# A nanobody against the UPF0235 protein FHS83_001546

The site on FHS83_001546, a UPF0235 protein from Alphaproteobacteria, posed a problem of mixed chemistry. An exposed strand edge and a patch of hydrophobic side chains lay among arginines and glutamates, so a binder had to cover a greasy surface while accommodating both kinds of charge. All structures and outcomes here were computed, and none was tested in the laboratory.

Target sequence: MDETVTFHVRLTPKGGRDAVEGWETASDGSRHVKARVRAVPEDGKANAALVQLLAKTLGVPKSAIEIVAGATARLKRIEARGENLRARLEAL

Starting nanobody: QVQLVESGGGLVQPGGRLRLSCAASGFSIRSVTMQWYRQSPGTERELVAAIKAGSGKTDYGDSVKGRFTISRDNAKTTVYLEMNSLKPEDTATYYCSAEESYLQYWGRGTQVTVSS

In silico complex, binder last:
């Protein structure tokens, strides 16, 4: 059965490469995934690249990844659907 | 694998009662904050009730406070939402959620409809 999981990603657009860089702990103790994409931030291009990158990293189709909050912010909330997502996310 | 399965939704008249259940597997419900959210079409999910890891302290959305009660049965790994004095405004899909420090898990939801 599929899990449905939400988590946070901090995205750096125009970052020279498309990469998921692991978990980072913020000063308030909250945790997020660091990610970068080559794509520019304009016209949703960085967001589309992020969705594609996360789908590849987690082994799910793009339709299984959604930005549910923070579309115009560096810190975004992501919903993912798929099998074994807890384990895959913890391994980043 | 984490799974959350809601049940107990249905159609009730205004002033009625329902009890929702959320059967949890793949983790200990004592170790995470368990929550109920609801969502009507065209709106964002809103927090209805929460029961904190460890302490078991409860918290409620303002619109349901005094009418709804969240509880848990750790032996059955099940969380409940007792809903009293139901109103048409309570009509929504109700979702069970489990919140760890950086991951939040969701069930598929159960429909509650309050109508004459």
């Amino acid at each position: 059965m599929d899990e449905t999981v939400t988590f946070h990603v901090r995205l750096t657009p125009k970052g020279g490469r498309d990469a998921v860089e692991g978990w980072e702990t913020a000063s308030d103790g909250s945790r997020h995934v660091k990610a970068r994409v080559r794509a520019v931030p304009e016209d949703g291009k960085a967001n589309a690249a992020l969705v594609q990158l996360l789908a590849k990293t987690l082994g799910v189709p793009k339709s299984a990844i959604e930005i549910v909050a923070g579309a115009t912010a560096r810190l975004k909330r992501i919903e993912a659907r798929g099998e074994n997502l807890r384990a895959r996310l913890e391994a980043l | 694998q984490v799974q959350l399965v809601e049940s107990g939704g249905g159609l009730v008249q205004p002033g009625g009662r329902l009890r929702l259940s959320c059967a949890a597997s793949g983790f200990s419900i004592r170790s995470v904050t368990m929550q109920w959210y609801r969502q009507s079409p065209g709106t964002e999910r809103e927090l209805v009730a929460a029961i904190k890891a460890g302490s078991g302290k409860t918290d409620y959305g303002d619109s349901v406070k005094g009418r709804f009660t969240i509880s848990r049965d750790n032996a059955k790994t099940t969380v409940y939402l007792e809903m009293n004095s139901l109103k048409p405004e309570d009509t929504a899909t109700y979702y069970c959620s489990a919140e760890e420090s950086y991951l939040q898990y969701w069930g598929r939801g159960t429909q509650v409809t309050v109508s004459s």

Residues are numbered sequentially along each chain, without an antibody numbering scheme. In the starting model, the nanobody's N-terminus met the target's, and the backbones of binder Gln104 and Trp106 paired with target Thr6 and Thr4. Every swap was made in the binder, and each variant was compared with its parent, the best design up to that point.

## CDR3 between target Arg31 and Arg86

Glu100Asp and Tyr102Phe were made together in CDR3. Glu100 had formed a salt bridge with target Arg86 while lying near the like-charged Glu90, and Tyr102 had rested against target Trp23 and Arg31. The prediction was that the pair may render the binder less potent than its parent. Asp100 kept the salt bridge and Phe102 added a contact with Glu90, but binder Leu103 lost touch with target Val5. That loss could reflect a shifted loop, though neither swap could be singled out.

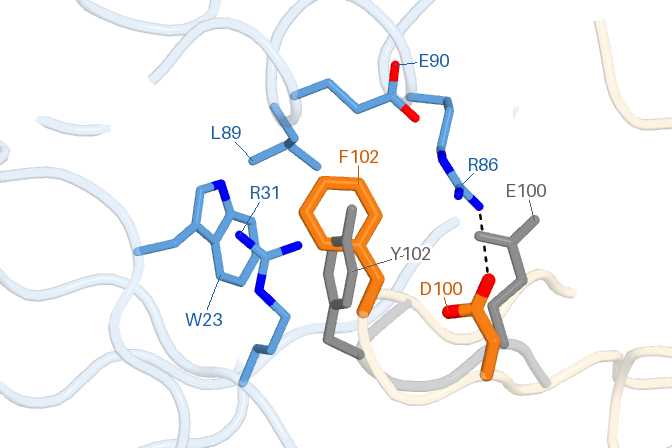
Tyr102Phe and Glu100Asp beside target Trp23, Arg31, Arg86, Leu89 and Glu90, with old side chains gray, new ones orange and target residues blue. Here and below, any dashes link polar atoms that lie close in one sampled model; the text counts only contacts that most of the models share.

Ala53Pro came with Tyr105Phe. Ala53, in CDR2, had no lasting contact with the target, while Tyr105, in CDR3, lay against target Val5 and Arg86 and hydrogen-bonded to the latter. The change seemed to help predicted binding, and this variant became the parent. Pro53 also stayed clear of the target, and Phe105 kept the ring contacts without the hydrogen bond. A purely nonpolar ring may have suited the spot, but proline could also have contributed by stiffening CDR2.

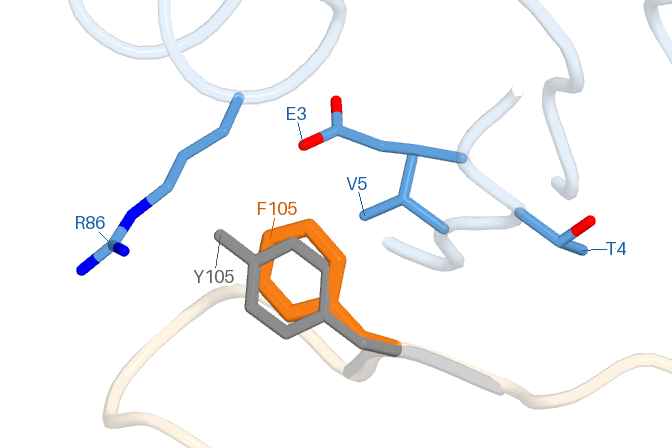
Tyr105Phe near target Glu3, Thr4, Val5 and Arg86.

Phe105Arg replaced the ring that covered target Val5 and Arg86. According to the prediction, it made the binder far worse at holding the target. No reliable binding pose emerged, so the new contacts could not be read. Arginine plausibly removed a flat hydrophobic cover from Val5 while bringing positive charge up to Arg86.

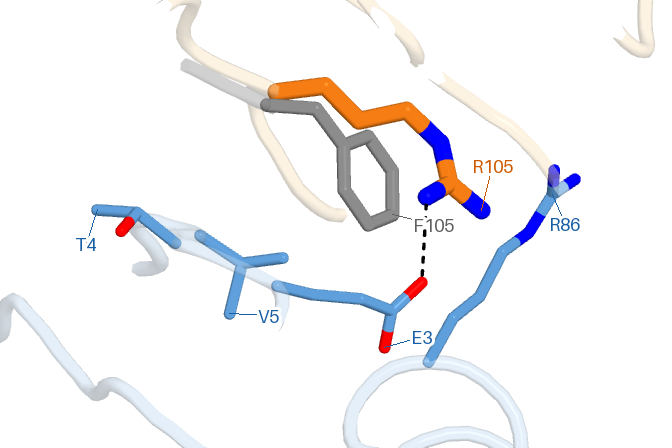
Phe105Arg with target Glu3, Thr4, Val5 and Arg86.

Tyr102Glu put an acid where the ring had met target Trp23 and Arg31. In the model, the variant was about as potent as the parent, which was retained. Glu102 touched target Ser30 and Arg31 and left Trp23. An aromatic side chain was apparently dispensable here, yet an acid beside Arg31 brought no clear gain.

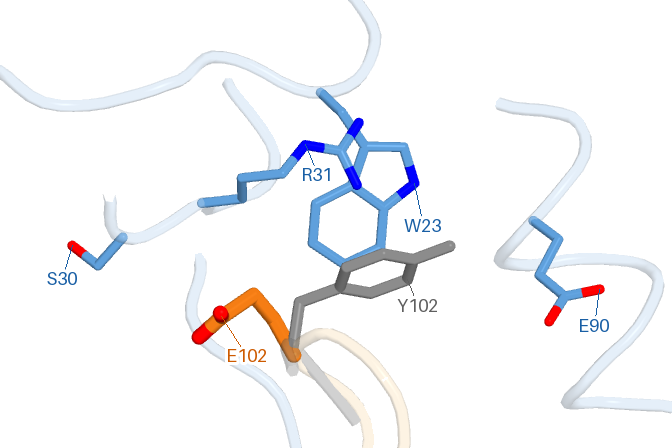
Tyr102Glu among target Trp23, Ser30, Arg31 and Glu90.

## The patch around target Val5 and Leu89

Phe27Trp was paired with Leu103Ser. Phe27, in CDR1, had only grazed target Arg86, whereas Leu103, in CDR3, had nestled among target Val5, Trp23, Arg86 and Leu89. The combination seemed to hurt predicted binding badly, and the model could not place the nanobody with confidence. Serine was probably too small and polar to fill that hydrophobic hollow, although the bulkier Trp27 may have shared the blame.

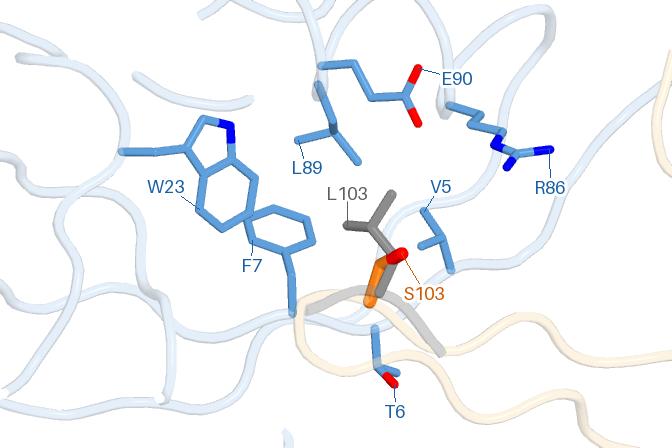
Leu103Ser, with the variant laid onto the parent's pose, near target Val5, Phe7, Trp23, Arg86 and Leu89.

Glu100Arg and Leu103Tyr altered both the salt bridge to target Arg86 and the leucine in the hollow. According to the prediction, they left the binder far worse at holding the target. Arg100 merely brushed target Glu90. Tyr103 kept leucine's partners, reached target Phe7 and Glu90, and hydrogen-bonded to Glu90, while binder Tyr102 gained a hydrogen bond to target Arg31. However, the salt bridge disappeared, as did a hydrogen bond from the backbone of binder Gly26 to Arg86. The larger ring may have fitted only by displacing its surroundings, but its effect could not be separated from the charge reversal.

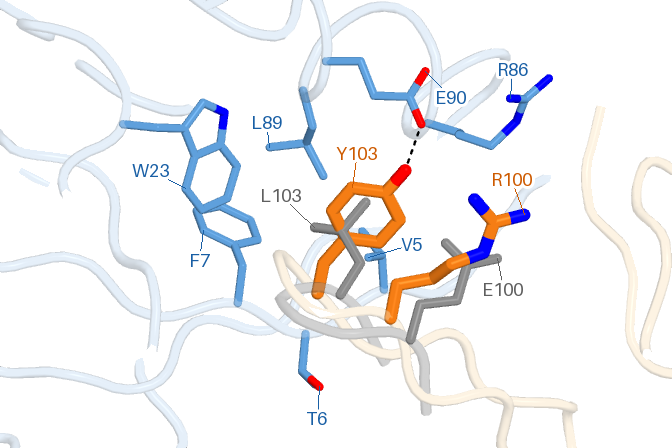
Leu103Tyr and Glu100Arg with target Val5, Phe7, Trp23, Arg86, Leu89 and Glu90.

Glu100Lys and Phe105Met changed the acid paired with target Arg86 and the ring lying over Val5 and Arg86. The calculation suggested that they may render the binder much less potent than the parent. Lys100 set a positive charge near Arg86, and the Gly26 hydrogen bond was again lost. Met105 kept the ring's partners and added target Glu3, while binder Leu103 reached Glu90. Charge repulsion, a flexible chain replacing a rigid ring, or both could have been responsible.

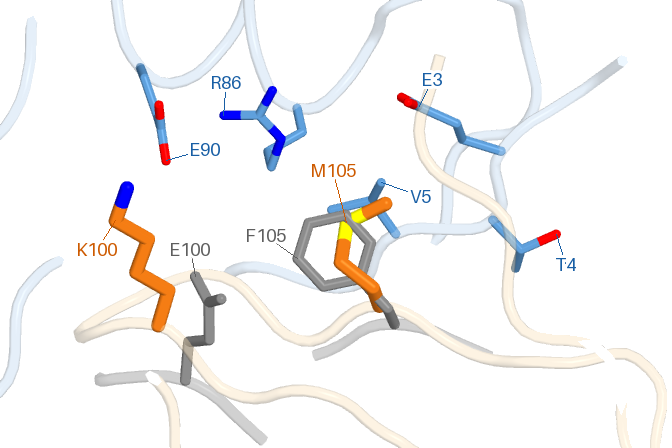
Phe105Met and Glu100Lys beside target Glu3, Val5, Arg86 and Glu90.

Phe27Trp was next combined with Leu103Thr, again changing the residue at the fringe of target Arg86 and the one seated among Val5, Trp23, Arg86 and Leu89. This change seemed to do severe harm to modelled binding, and no dependable pose was found. Threonine's extra methyl group, relative to serine, offered no rescue. That fitted a need for a larger nonpolar residue at 103, but both variants carried Trp27, so the inference remained open.

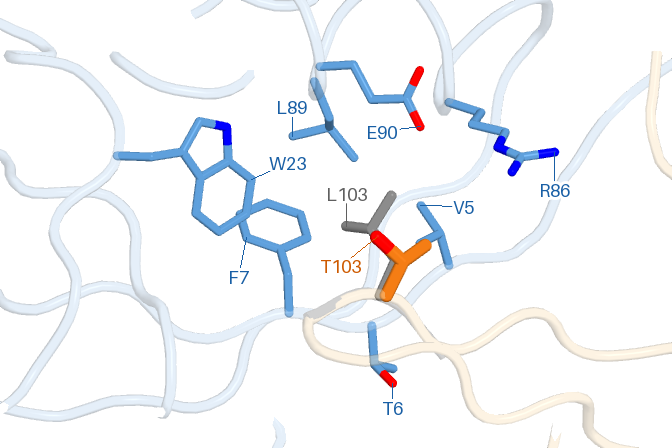
Leu103Thr, with the variant overlaid on the parent's pose, among target Val5, Phe7, Trp23, Arg86 and Leu89.

## The Trp23 face and the strand edge

Phe27Leu and Tyr102Gln replaced two aromatics, one skimming target Arg86 and the other lying against Trp23 and Arg31. According to the prediction, they made the binder better at holding the target, and both were carried forward. Leu27 remained marginal at the interface. Gln102 kept tyrosine's partners and added a hydrogen bond to Arg31, whose guanidinium group is a natural donor for an amide oxygen. That bond may have helped, although Leu27 could also have settled CDR1 differently.

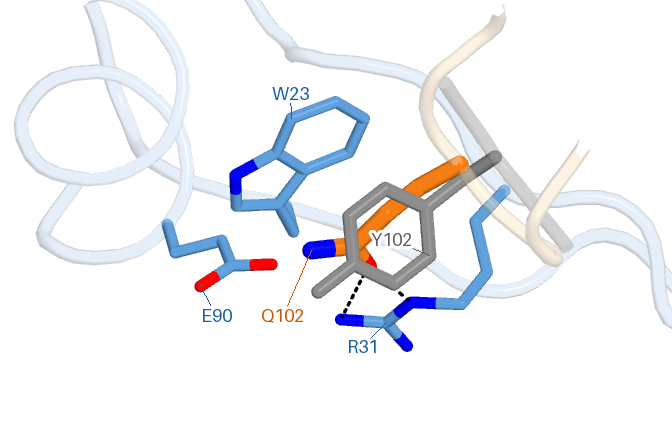
Tyr102Gln near target Trp23, Arg31 and Glu90.

Phe105Tyr restored the hydroxyl to the ring over target Val5 and Arg86. The model indicated that this may render the binder less potent than the parent. Tyr105 kept both contacts and regained its hydrogen bond to Arg86, so the contacts alone did not explain the decline. Perhaps the bond failed to repay the cost of stripping water from the hydroxyl. Made alone, this reversal supported a role for Phe105 in the earlier gain alongside Pro53.

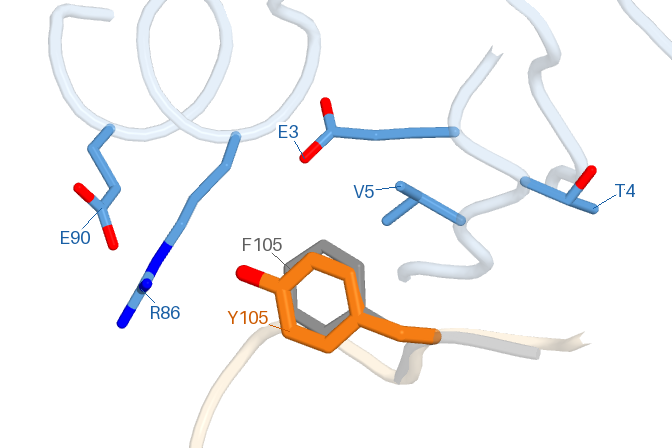
Phe105Tyr with target Glu3, Val5, Arg86 and Glu90.

Gln102Gly removed the side chain that touched target Trp23 and hydrogen-bonded to Arg31. The change seemed to help in the computed complex, and the variant became the parent. Gly102 made only glancing contacts with target Thr6, Phe7, His8, Trp23 and Arg31. The backbone of neighbouring Ser101 now hydrogen-bonded to Arg31, while Leu103 lost its contact with Arg86. Glycine's small size and conformational freedom probably let the loop settle so that its main chain could serve Arg31.

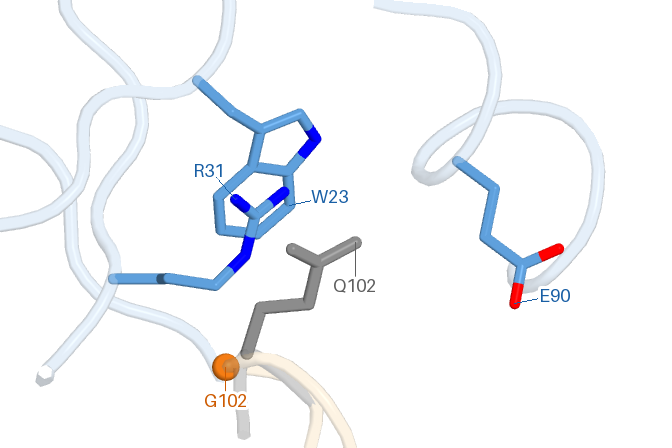
Gln102Gly beside target Trp23, Arg31 and Glu90.

Gln104Thr shortened a CDR3 residue that paired with target Thr6 through its backbone and also hydrogen-bonded to Arg77. According to the prediction, the binder was about as good at holding the target as before, and Gln104 was kept. Thr104 preserved the backbone pairing but lost the Arg77 bond. Either that bond was worth little, or threonine's preference for strands made up for it.

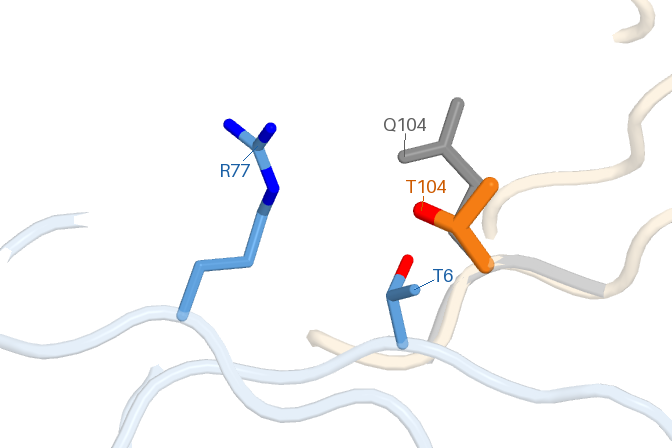
Gln104Thr with target Thr6 and Arg77.

## The charged rim

Glu100Arg, now made alone, reversed the charge that had formed the salt bridge with target Arg86. Modelling suggested that it may leave the binder about as potent as the parent, and it was not adopted. Arg100 sat near the like-charged Arg86, and the Ser101 bond to Arg31 was lost, while Phe105 gained contact with target Glu3. The salt bridge was thus apparently expendable in this parent. This cast suspicion on Tyr103 and Met105 in the earlier charge-reversed variants, though those had a different parent.

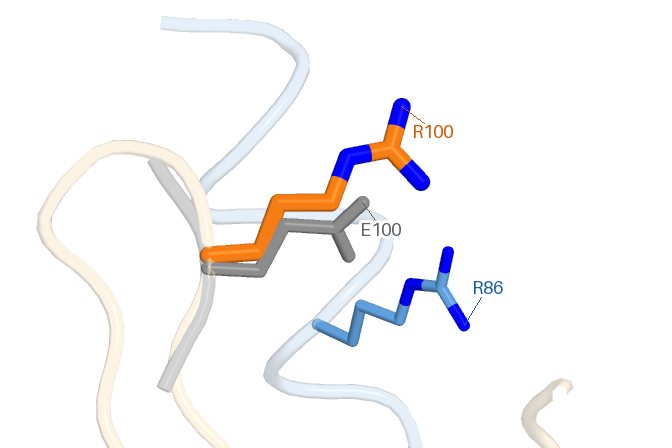
Glu100Arg next to target Arg86.

Leu27Asp and Gly102Arg introduced charges where leucine had grazed target Arg86 and glycine had lain lightly over the surface around Trp23 and Arg31. The change seemed to hurt predicted binding greatly. Asp27 made a backbone hydrogen bond to Arg86 and Leu103 regained contact there, but the Gly26 and Ser101 backbone bonds both vanished. Arg102 lay against Trp23 and Arg31, bringing like charges together. Repulsion and loss of the glycine conformation were plausible causes, as was disturbance of CDR1 by the aspartate.

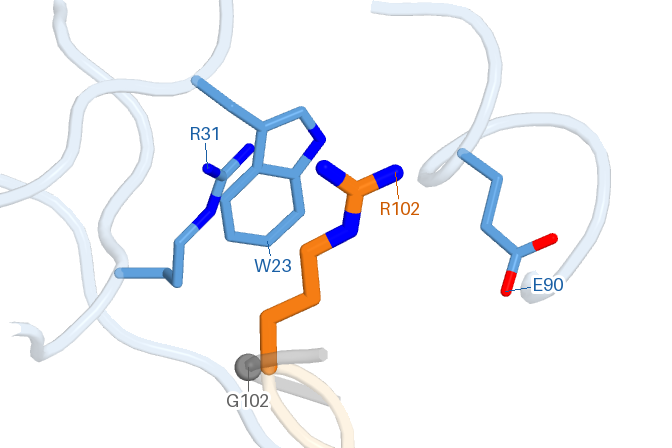
Gly102Arg among target Trp23, Arg31 and Glu90.

Ser31Asp came with Ser101Asn. Binder Ser31, in CDR1, had no persistent target contact, and Ser101 had bonded to target Arg31 through its backbone. According to the prediction, the pair made the binder no better or worse to any clear degree, so the parent stood. Asp31 stayed away from the target, and Asn101 only brushed Trp23 and Arg31, without the hydrogen bond.

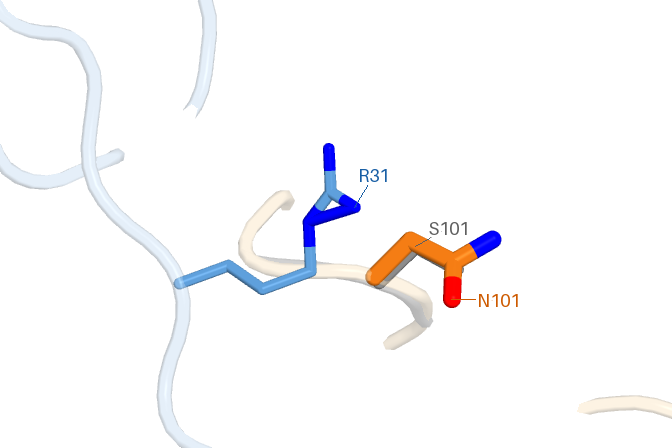
Ser101Asn near target Arg31.

Ser101Asn was also made alone, at the residue whose backbone engaged target Arg31. The variant was predicted to be roughly as potent as the parent and was not kept. Asn101 again touched Trp23 and Arg31 only lightly. Asp31 had therefore probably masked nothing, and the dispensable Ser101 bond was unlikely to explain all of glycine's benefit at 102.

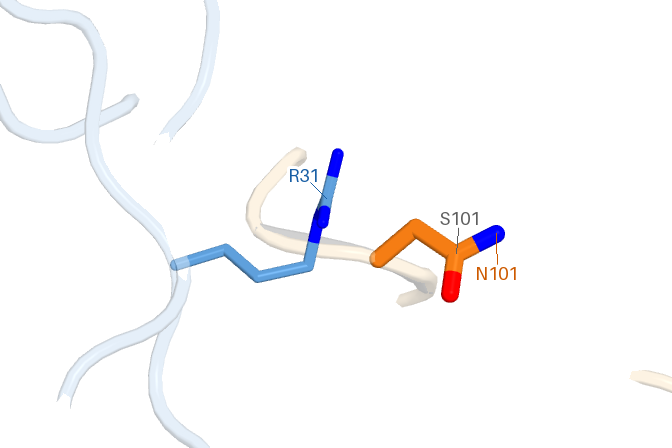
Ser101Asn, as a single swap, beside target Arg31.

## The complete interface

The best design carried Phe27Leu, Ala53Pro, Tyr102Gly and Tyr105Phe. It was predicted to bind far better than the starting nanobody, with a confidently modelled interface.

Final nanobody: QVQLVESGGGLVQPGGRLRLSCAASGLSIRSVTMQWYRQSPGTERELVAAIKPGSGKTDYGDSVKGRFTISRDNAKTTVYLEMNSLKPEDTATYYCSAEESGLQFWGRGTQVTVSS

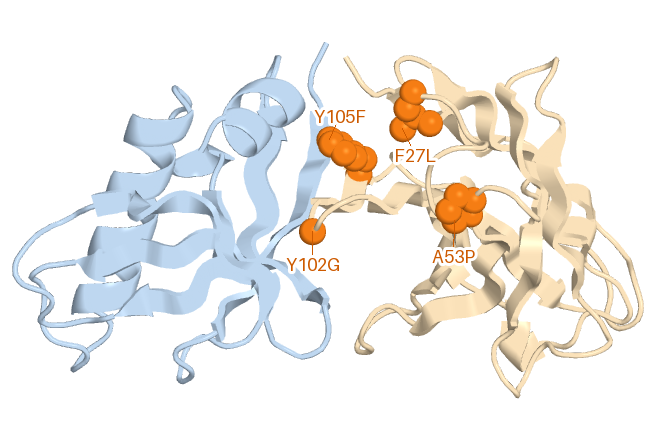
The final complex, with the target pale blue, the binder pale orange and side chains that differ from the start shown as orange spheres.

The predictions favored a hydrophobic centre held beside a backbone-paired strand. Binder Leu103 sat among target Val5, Phe7, Trp23 and Leu89, and Phe105 covered Val5 and Arg86. Leucine looked the safest choice at 103, although serine, threonine and tyrosine were tried only alongside other swaps. At 105, the models preferred phenylalanine to tyrosine and strongly disfavored arginine. Gln104 and Trp106 supplied the backbone pairing to target Thr6 and Thr4, while the binder's N-terminus engaged target Met1 to Glu3 and the Gly26 backbone bonded to Arg86. None of Trp106, Gly26 or the N-terminal residues was varied.

At 102, the predictions favored glycine, with no need for a ring. Positions 100, 101 and 104 each tolerated a swap that removed a polar interaction. The changes to avoid, on this computed evidence, were polar groups at 105 and, less certainly because they came in pairs, small polar or bulky residues at 103, arginine at 102 beside target Arg31, and tryptophan or aspartate at 27.